Scientist: The target is a lipocalin-like domain-containing protein from Flavobacteriales: MRNNFILILLSTLLLSCGNDDSSNPNNTVNLVGQWKITQRTIDGNENPLGECEPFSTYTYIENGTYSELHYTADANTECLDNPSIEFNGTWQKNSETSYSFTNSNDETSEFLIEFNSNNSFTKTFSTLSNPNDPIIQTITEKFIRIE

The starting design is a 73-residue minibinder: GKSARERLSDLFIELVKEVRDDEISVEEAADELKEFIEDNGFPPVSRQWLEIIIYEFSRDPDFDERVEEAKRR

Structure prediction before any mutation:
């Protein structure tokens, strides 16, 4: 019997050292808090935010709930007086970059979230373009933490 | 017949009009659109974003004109 089995076993023990993030509290970044959108790209191209979109708020709470208030781009009046769309529900961190958001109808959306720092992240997802010529587009949005 | 993409366009337009006219909710419209996308082999899209874009187009006062203009191209 060669000693390679023992070395392989020791190597696999070192390499198989758990990466269970749920048991390791060493986080330098955290989604919990309030955030504002600052930038959007569509298929890698910068796309201007609507005039009222900077007033939108994105709140993620430590108890696993979330609330997002989206203001539309069409501002015929004061932005905060415009109708908004609100999303509420629960959120869960699945991995370092995967987060799930579940609404009141038990529908879950999964997003790629990548932190630039504890105060900035990007969120990536796909959407349809417009009703007259619908194509699938990749959206990346950048967020900063509200002070 | 119509391609899957053309049928997607027709459905998307119809759902926007129905939401605009308070015939269905944005959530119901997004569910129908997402189901069509999945059933017809399109790449998956964010359910949350379907609500946002349906809502935004349903508030466009020129939506019918944009649809008619697109038909002429």
């Amino acid at each position: 019997m060669r000693n390679n089995f023992i070395l392989i076993l020791l190597s696999t023990l070192l390499l198989s050292c758990g990466n269970d993030d749920s048991s390791n509290p060493n986080n330098t970044v955290n989604l919990v808090g309030q955030w504002k959108i600052t930038q959007r790209t569509i298929d890698g191209n910068e796309n201007p935010l609507g005039e009222c979109e900077p007033f939108s708020t994105y709140t993620y709470i430590e108890n696993g709930t979330y609330s997002e208030l989206h203001y539309t781009a069409d501002a015929n009046t004061e932005c905060l007086d415009n109708p908004s769309i609100e999303f509420n529900g629960t959120w869960q961190k699945n991995s370092e970059t995967s987060y799930s958001f579940t609404n009141s109808n038990d529908e879950t959306s999964e997003f790629l979230i990548e932190f630039n720092s504890n105060n900035s992240f990007t969120k990536t997802f796909s959407t349809l373009s417009n009703p007259n010529d619908p194509i699938i587009q990749t959206i990346t949005e950048k967020f900063i933490r509200i002070e | 017949g119509k391609s899957a993409r053309e049928r997607l366009s027709d459905l998307f337009i119809e759902l926007v009009k129905e939401v605009r006219d308070d015939e269905i909710s944005v959530e119901e419209a997004a569910d129908e659109l997402k189901e069509f996308i999945e059933d017809n082999g399109f790449p998956p899209v964010s359910r949350q974003w379907l609500e946002i874009i349906i809502y935004e187009f349903s508030r466009d006062p020129d939506f019918d004109e944009r649809v008619e203009e697109a038909k002429r191209r």

Where do they meet?

Colleague: The binder's helix 3 and the loop before it lie against target strands carrying F87, E107 and F125. Helix 1 meets the stretch from target L128 to P134, with binder F12 against L128, N130 and P131 and binder R5 forming a salt bridge to D133. Every structure and binding change here is computed, not measured. Each variant is compared with the template, the best design so far.

Scientist: What happens when the binder takes E27Q and W49A?

Colleague: Predicted binding is much stronger, and this becomes the template. In helix 3, W49 lies against target R40 and F125; alanine keeps F125 and meets T127 instead of R40. Residue 27 has no stable target contact either way. Removing bulk may let the helix settle better, though neither mutation is tested alone.

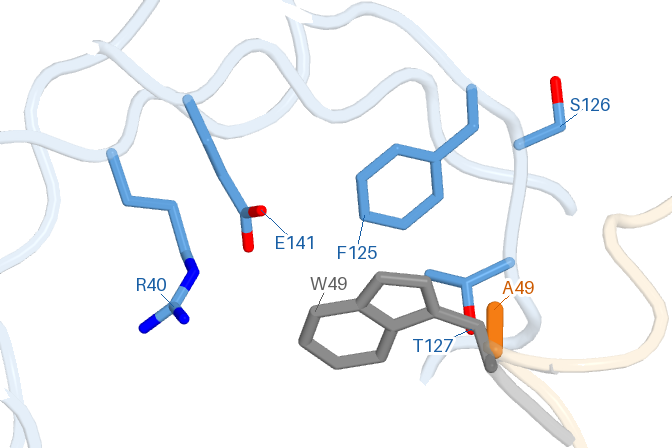
W49A near target R40, F125 and T127, with the old side chain gray, the new one orange and target residues blue. These views use one predicted model apiece and draw its polar contacts as dashes; the description keeps to bonds found in a majority of the models.

Scientist: And I13F, Q48Y and Y55H?

Colleague: That variant underperforms badly in silico. In helix 3, Y48 trades glutamine's hydrogen bond to target Y66 for bonds to E68 and K123. F13 reaches target N132 and H55 bonds to S84. But binder L33 and I37 lose target L128, so the gains may cost hydrophobic packing elsewhere.

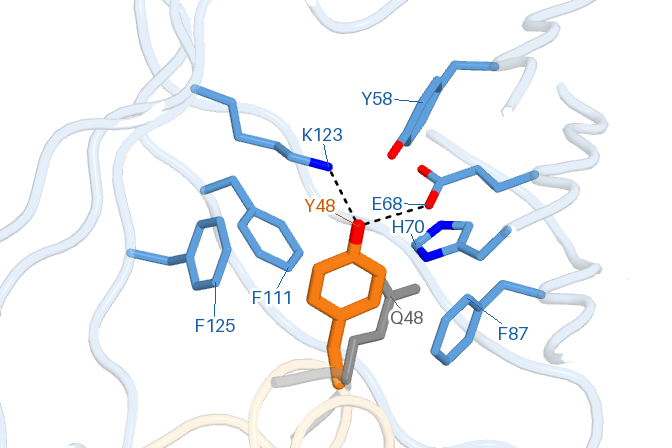
Q48Y among target E68, H70, F87 and K123.

Scientist: What about F12K with V67A?

Colleague: It comes out far behind in the prediction. Lysine bonds to the backbone of target N130 but gives up the ring's packing on L128, N130 and P131. Residue 67 only grazes the target either way, so I suspect the charged side chain on a largely nonpolar patch.

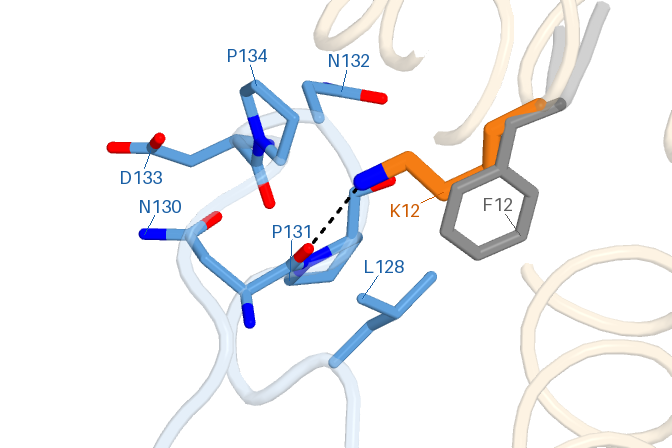
F12K beside target L128, N130 and P131.

Scientist: Suppose I13F and Q48Y come with S46P?

Colleague: This is far inferior by the score. Proline removes the loop's backbone hydrogen bond to target S126 while adding contact with F111. Y48 again finds new polar partners, and binder L33 and I37 again leave target L128. The repeat casts suspicion on I13F, Q48Y or both.

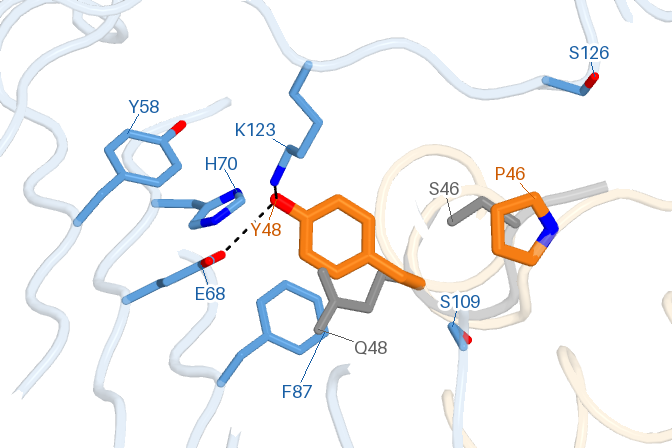
Q48Y and S46P with target E68, H70, K123 and S126.

Scientist: Then just S46P and Y55H?

Colleague: Predicted binding is essentially unchanged, so the template stays. P46 exchanges the bond to target S126 for packing on F111, and H55 keeps I85 but loses S84. Both seem tolerable, which strengthens the case against the I13F and Q48Y pair.

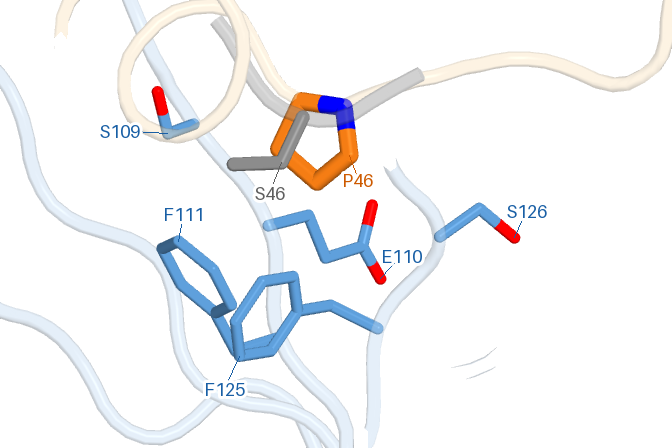
S46P near target F111, F125 and S126.

Scientist: How does Y55H fare with F12Q?

Colleague: The pair is predicted to diminish binding sharply. H55 retains tyrosine's contacts with target S84 and I85, whereas Q12 touches only P131, losing L128 and N130. The missing ring is the likelier cause.

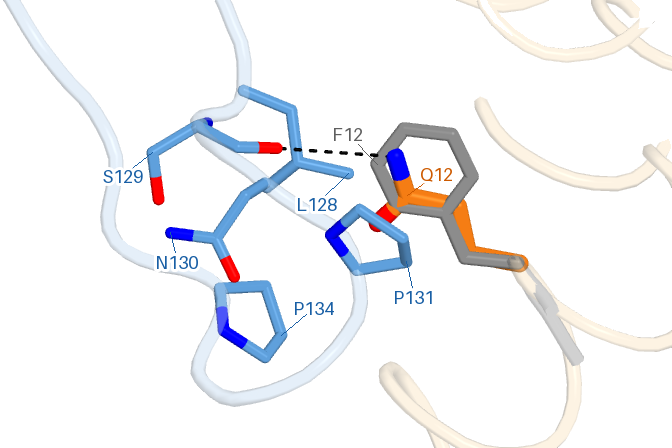
F12Q facing target L128, N130 and P131.

Scientist: And F12L, E51Q and F63H?

Colleague: Together they come out well behind in the prediction. Leucine is hydrophobic, yet it too holds only target P131. H63, in helix 4, loses its contact with that proline, while Q51 stays on target F87. Thinner packing around the target loop could explain it.

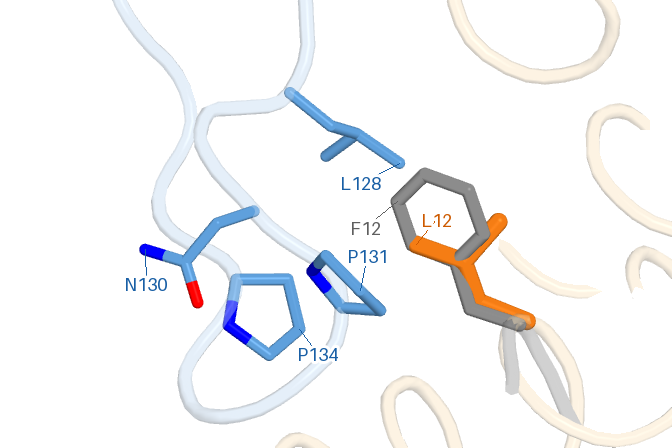
F12L by target L128, N130 and P131.

Scientist: What do L33D, Q48H and R66Q do?

Colleague: Predicted binding is much weaker. In helix 2, L33 rests on target L128; aspartate hardly reaches it and puts a charge beside a greasy side chain. H48 bonds to target E68 in place of Y66, and binder residue 66 stays peripheral. Either of the first two mutations could be responsible.

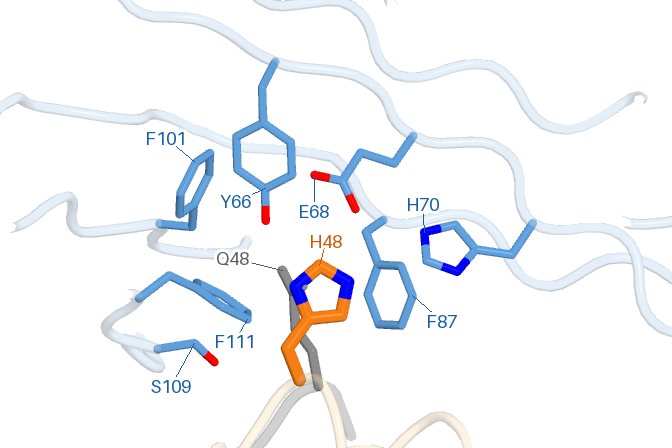
Q48H near target Y66, E68, F87 and F111.

Scientist: How about L8F with E56I?

Colleague: The variant is greatly inferior by the score, and no reliable pose emerges. In the template, L8 fits against target L128 and P134, and E56 touches T72. A ring might crowd helix 1, but there are no trustworthy new contacts to check.

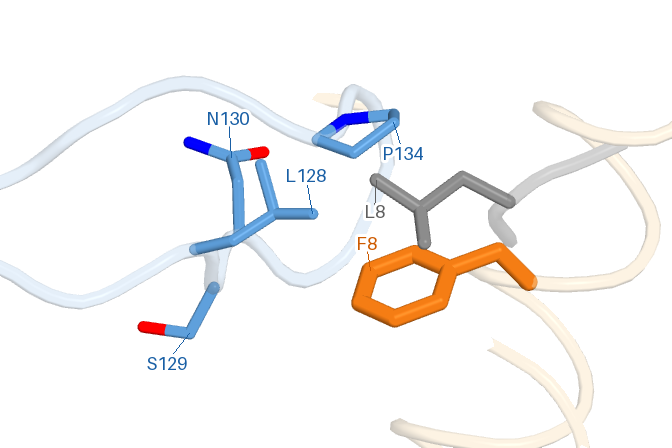
L8F with target L128 and P134.

Scientist: What of F12L, D31N and I52M?

Colleague: They underperform by a wide margin in silico. N31 replaces a like-charge approach to target E107 with a hydrogen bond, and M52 adds target H70 and T72 to I85 and F87. Those look helpful, but L12 again loses L128 and N130, which may outweigh them.

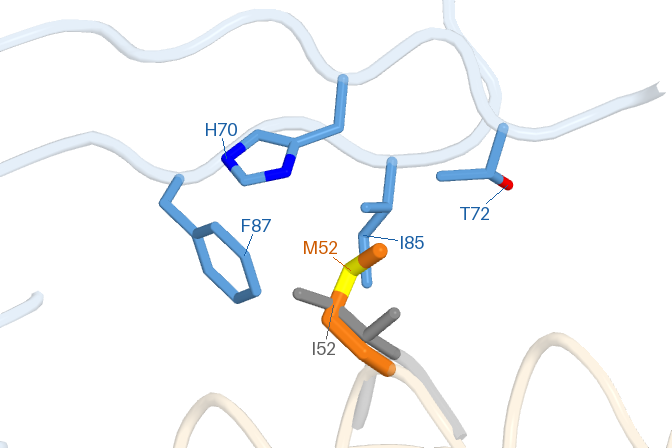
I52M among target H70, T72, I85 and F87.

Scientist: And L50F plus E51Y, in helix 3?

Colleague: Predicted binding is weaker. F50 keeps leucine's contact with target L128, and Y51 adds I85 to F87. However, binder L33 and I37 come off L128, perhaps displaced by the added bulk.

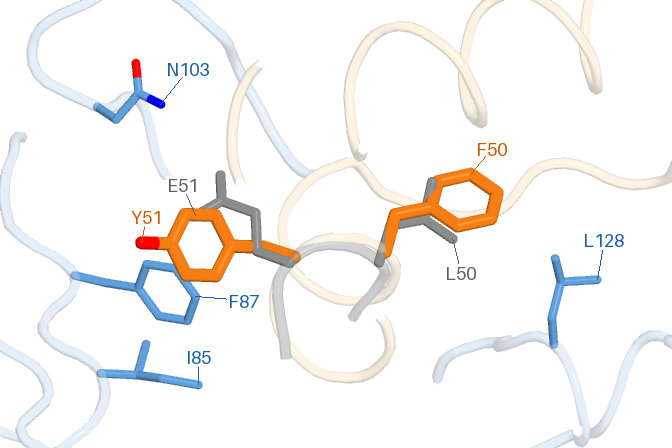
E51Y and L50F with target I85, F87 and L128.

Scientist: What happens with F12M, S46D and A70V?

Colleague: These are predicted to diminish binding greatly. M12 keeps target L128 and P131 and swaps N130 for P134, while binder I13 loses P131. D46 keeps the backbone bond to target S126 but moves from F125 to F111; V70 stays on N132. The contacts don't single out a cause.

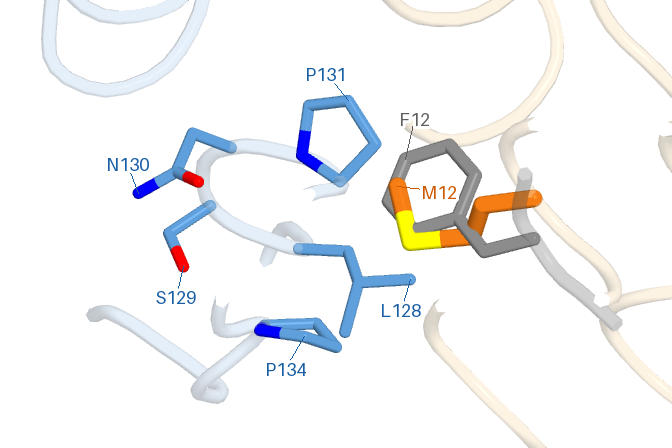
F12M beside target L128, N130, P131 and P134.

Scientist: And S46P, R47V and I52L?

Colleague: This variant outperforms the template in silico and replaces it. V47 gives up arginine's salt bridge to target E107, instead packing on N103 and E107, with a backbone bond to S109. P46 sits on target F111 and F125, L52 trades I85 for H70, and binder D31 gains bonds to N103 and N105. Compact side chains may fit these strands more closely, but the credit belongs to the set.

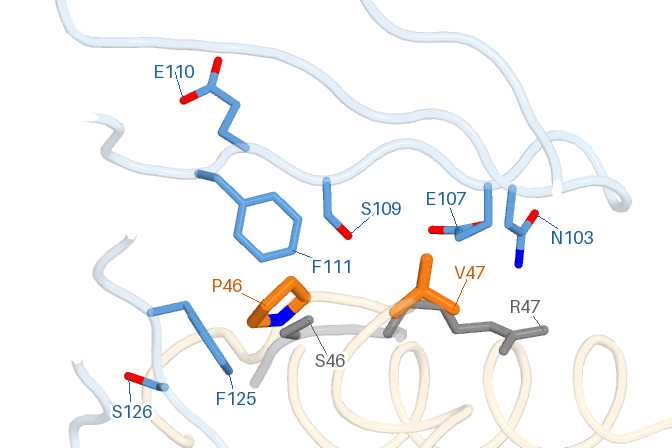
S46P and R47V along target N103, E107, S109, F111 and F125.

Scientist: On that template, V26L and D31S?

Colleague: They come out about level in the prediction and aren't kept. Residue 26 stays on target F87. S31 removes a negative charge near target E107 and bonds to it, but the bonds to N103 and N105 go, as does binder K34's salt bridge to E107. Gains and losses may cancel.

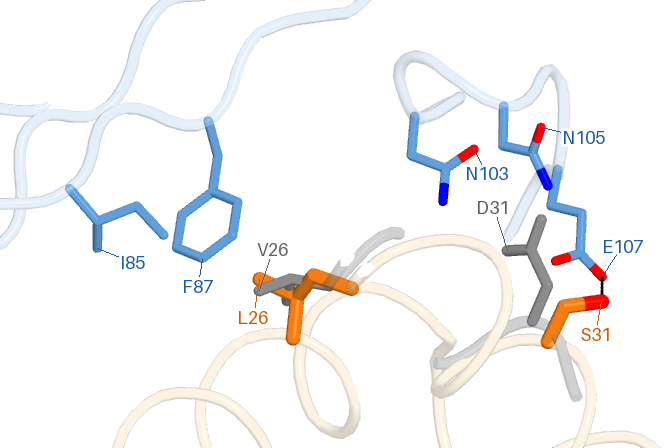
D31S and V26L near target F87, N103, N105 and E107.

Scientist: What about R5M, P46M and R59H?

Colleague: Predicted binding is far weaker, with no dependable pose. The mutations remove the arginine paired with target D133, the rigid proline on F111 and F125, and the arginine against P83. I can't tell which matters most.

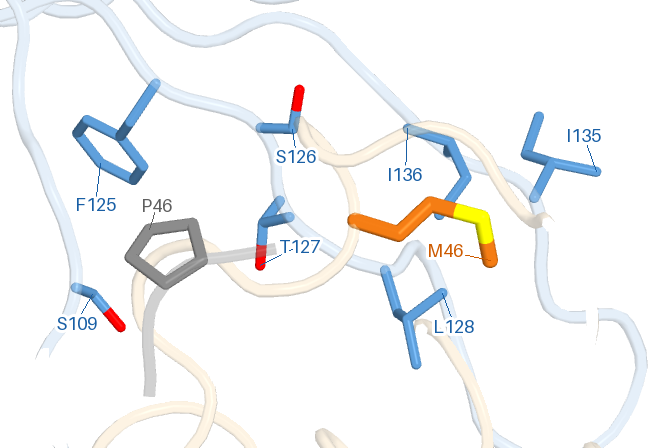
P46M laid onto the template's pose, near target S109, F125 and S126.

Scientist: And F12Y with L52M?

Colleague: The score hardly moves, so the template stands. Tyrosine preserves phenylalanine's contacts, adds target P134 and bonds to the backbone of S129. M52 keeps target H70 but loses F87. An aromatic ring seems to be what suits position 12.

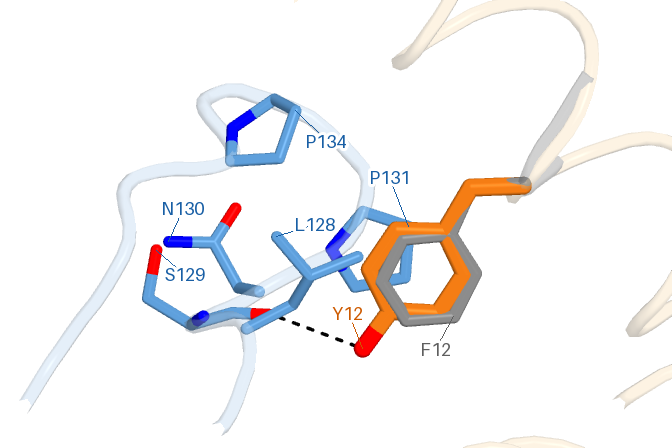
F12Y with target L128, S129, N130, P131 and P134.

Scientist: How do the shorter side chains of E28D and Q48N fare?

Colleague: They underperform in silico. D28 gains a bond to target N105. In this template Q48 bonds to target Y66 and the F101 backbone and packs on F101 and F111; asparagine loses all that and meets S109 instead. It is probably too short.

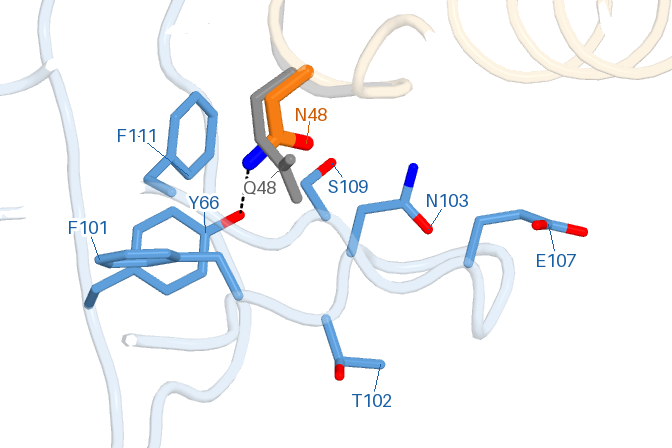
Q48N near target Y66, F101, S109 and F111.

Scientist: What about F12Q and P46N?

Colleague: That pair comes out behind in the prediction. N46 keeps proline's packing and adds bonds to the backbone of target E110 and S126. Q12 holds L128 and P131 but loses N130. The extra bonds apparently don't compensate for losing the aromatic ring, the loop's rigidity or both.

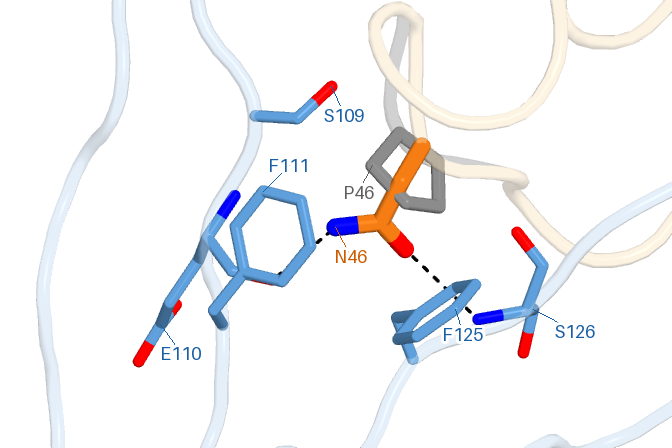
P46N beside target E110, F111, F125 and S126.

Scientist: And S9T, F12Y and F57Y?

Colleague: Predicted binding is about the same, and the template stays. T9 loses serine's bond to the backbone of target P131 but touches N132. Y12 again bonds to the S129 backbone, and Y57 keeps N130 and P131. Retaining both rings probably preserves the packing.

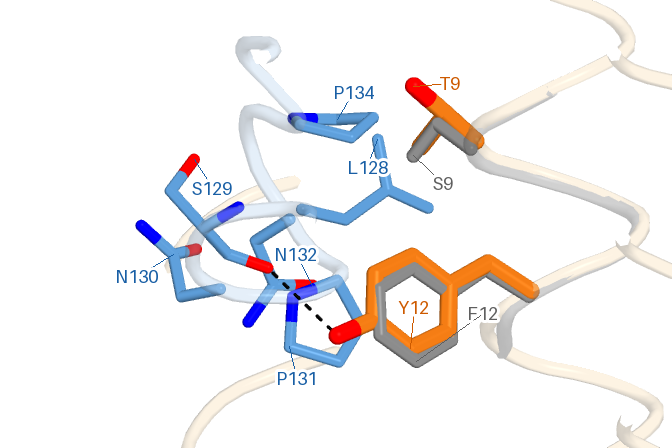
F12Y and S9T by target S129, P131, N132 and P134.

Scientist: Which design is best overall?

Colleague: The one carrying E27Q, S46P, R47V, W49A and I52L, far superior to the start by the score and with a confidently predicted interface: GKSARERLSDLFIELVKEVRDDEISVQEAADELKEFIEDNGFPPVPVQALELIIYEFSRDPDFDERVEEAKRR

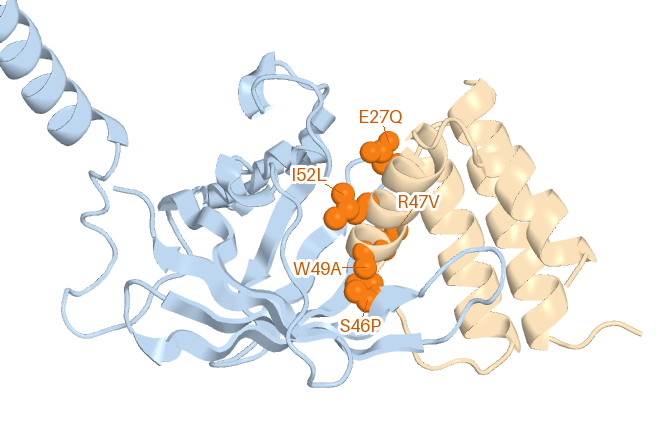
The final complex, with the target pale blue, the binder pale orange and side chains that differ from the start as orange spheres.

Scientist: So what does this target want from a binder?

Colleague: The predictions favor a nonpolar cluster around target L128 and P131: phenylalanine or tyrosine at binder position 12, supported by L8, I13, L33, I37, L50, F57 and F63. Against the strands, they favor compact residues, P46, V47, A49 and L52, with glutamine at 48 long enough to reach target Y66 and F101. Binder R5 and K34 supply salt bridges to target D133 and E107, though their worth is never isolated.

They argue against nonaromatic residues at binder position 12, a charge at 33, replacing Q48, and added bulk that pulls helix 2 off target L128. Because the mutations come in groups, these are inferences, but extra hydrogen bonds repeatedly fail to rescue predicted binding when that nonpolar packing is lost.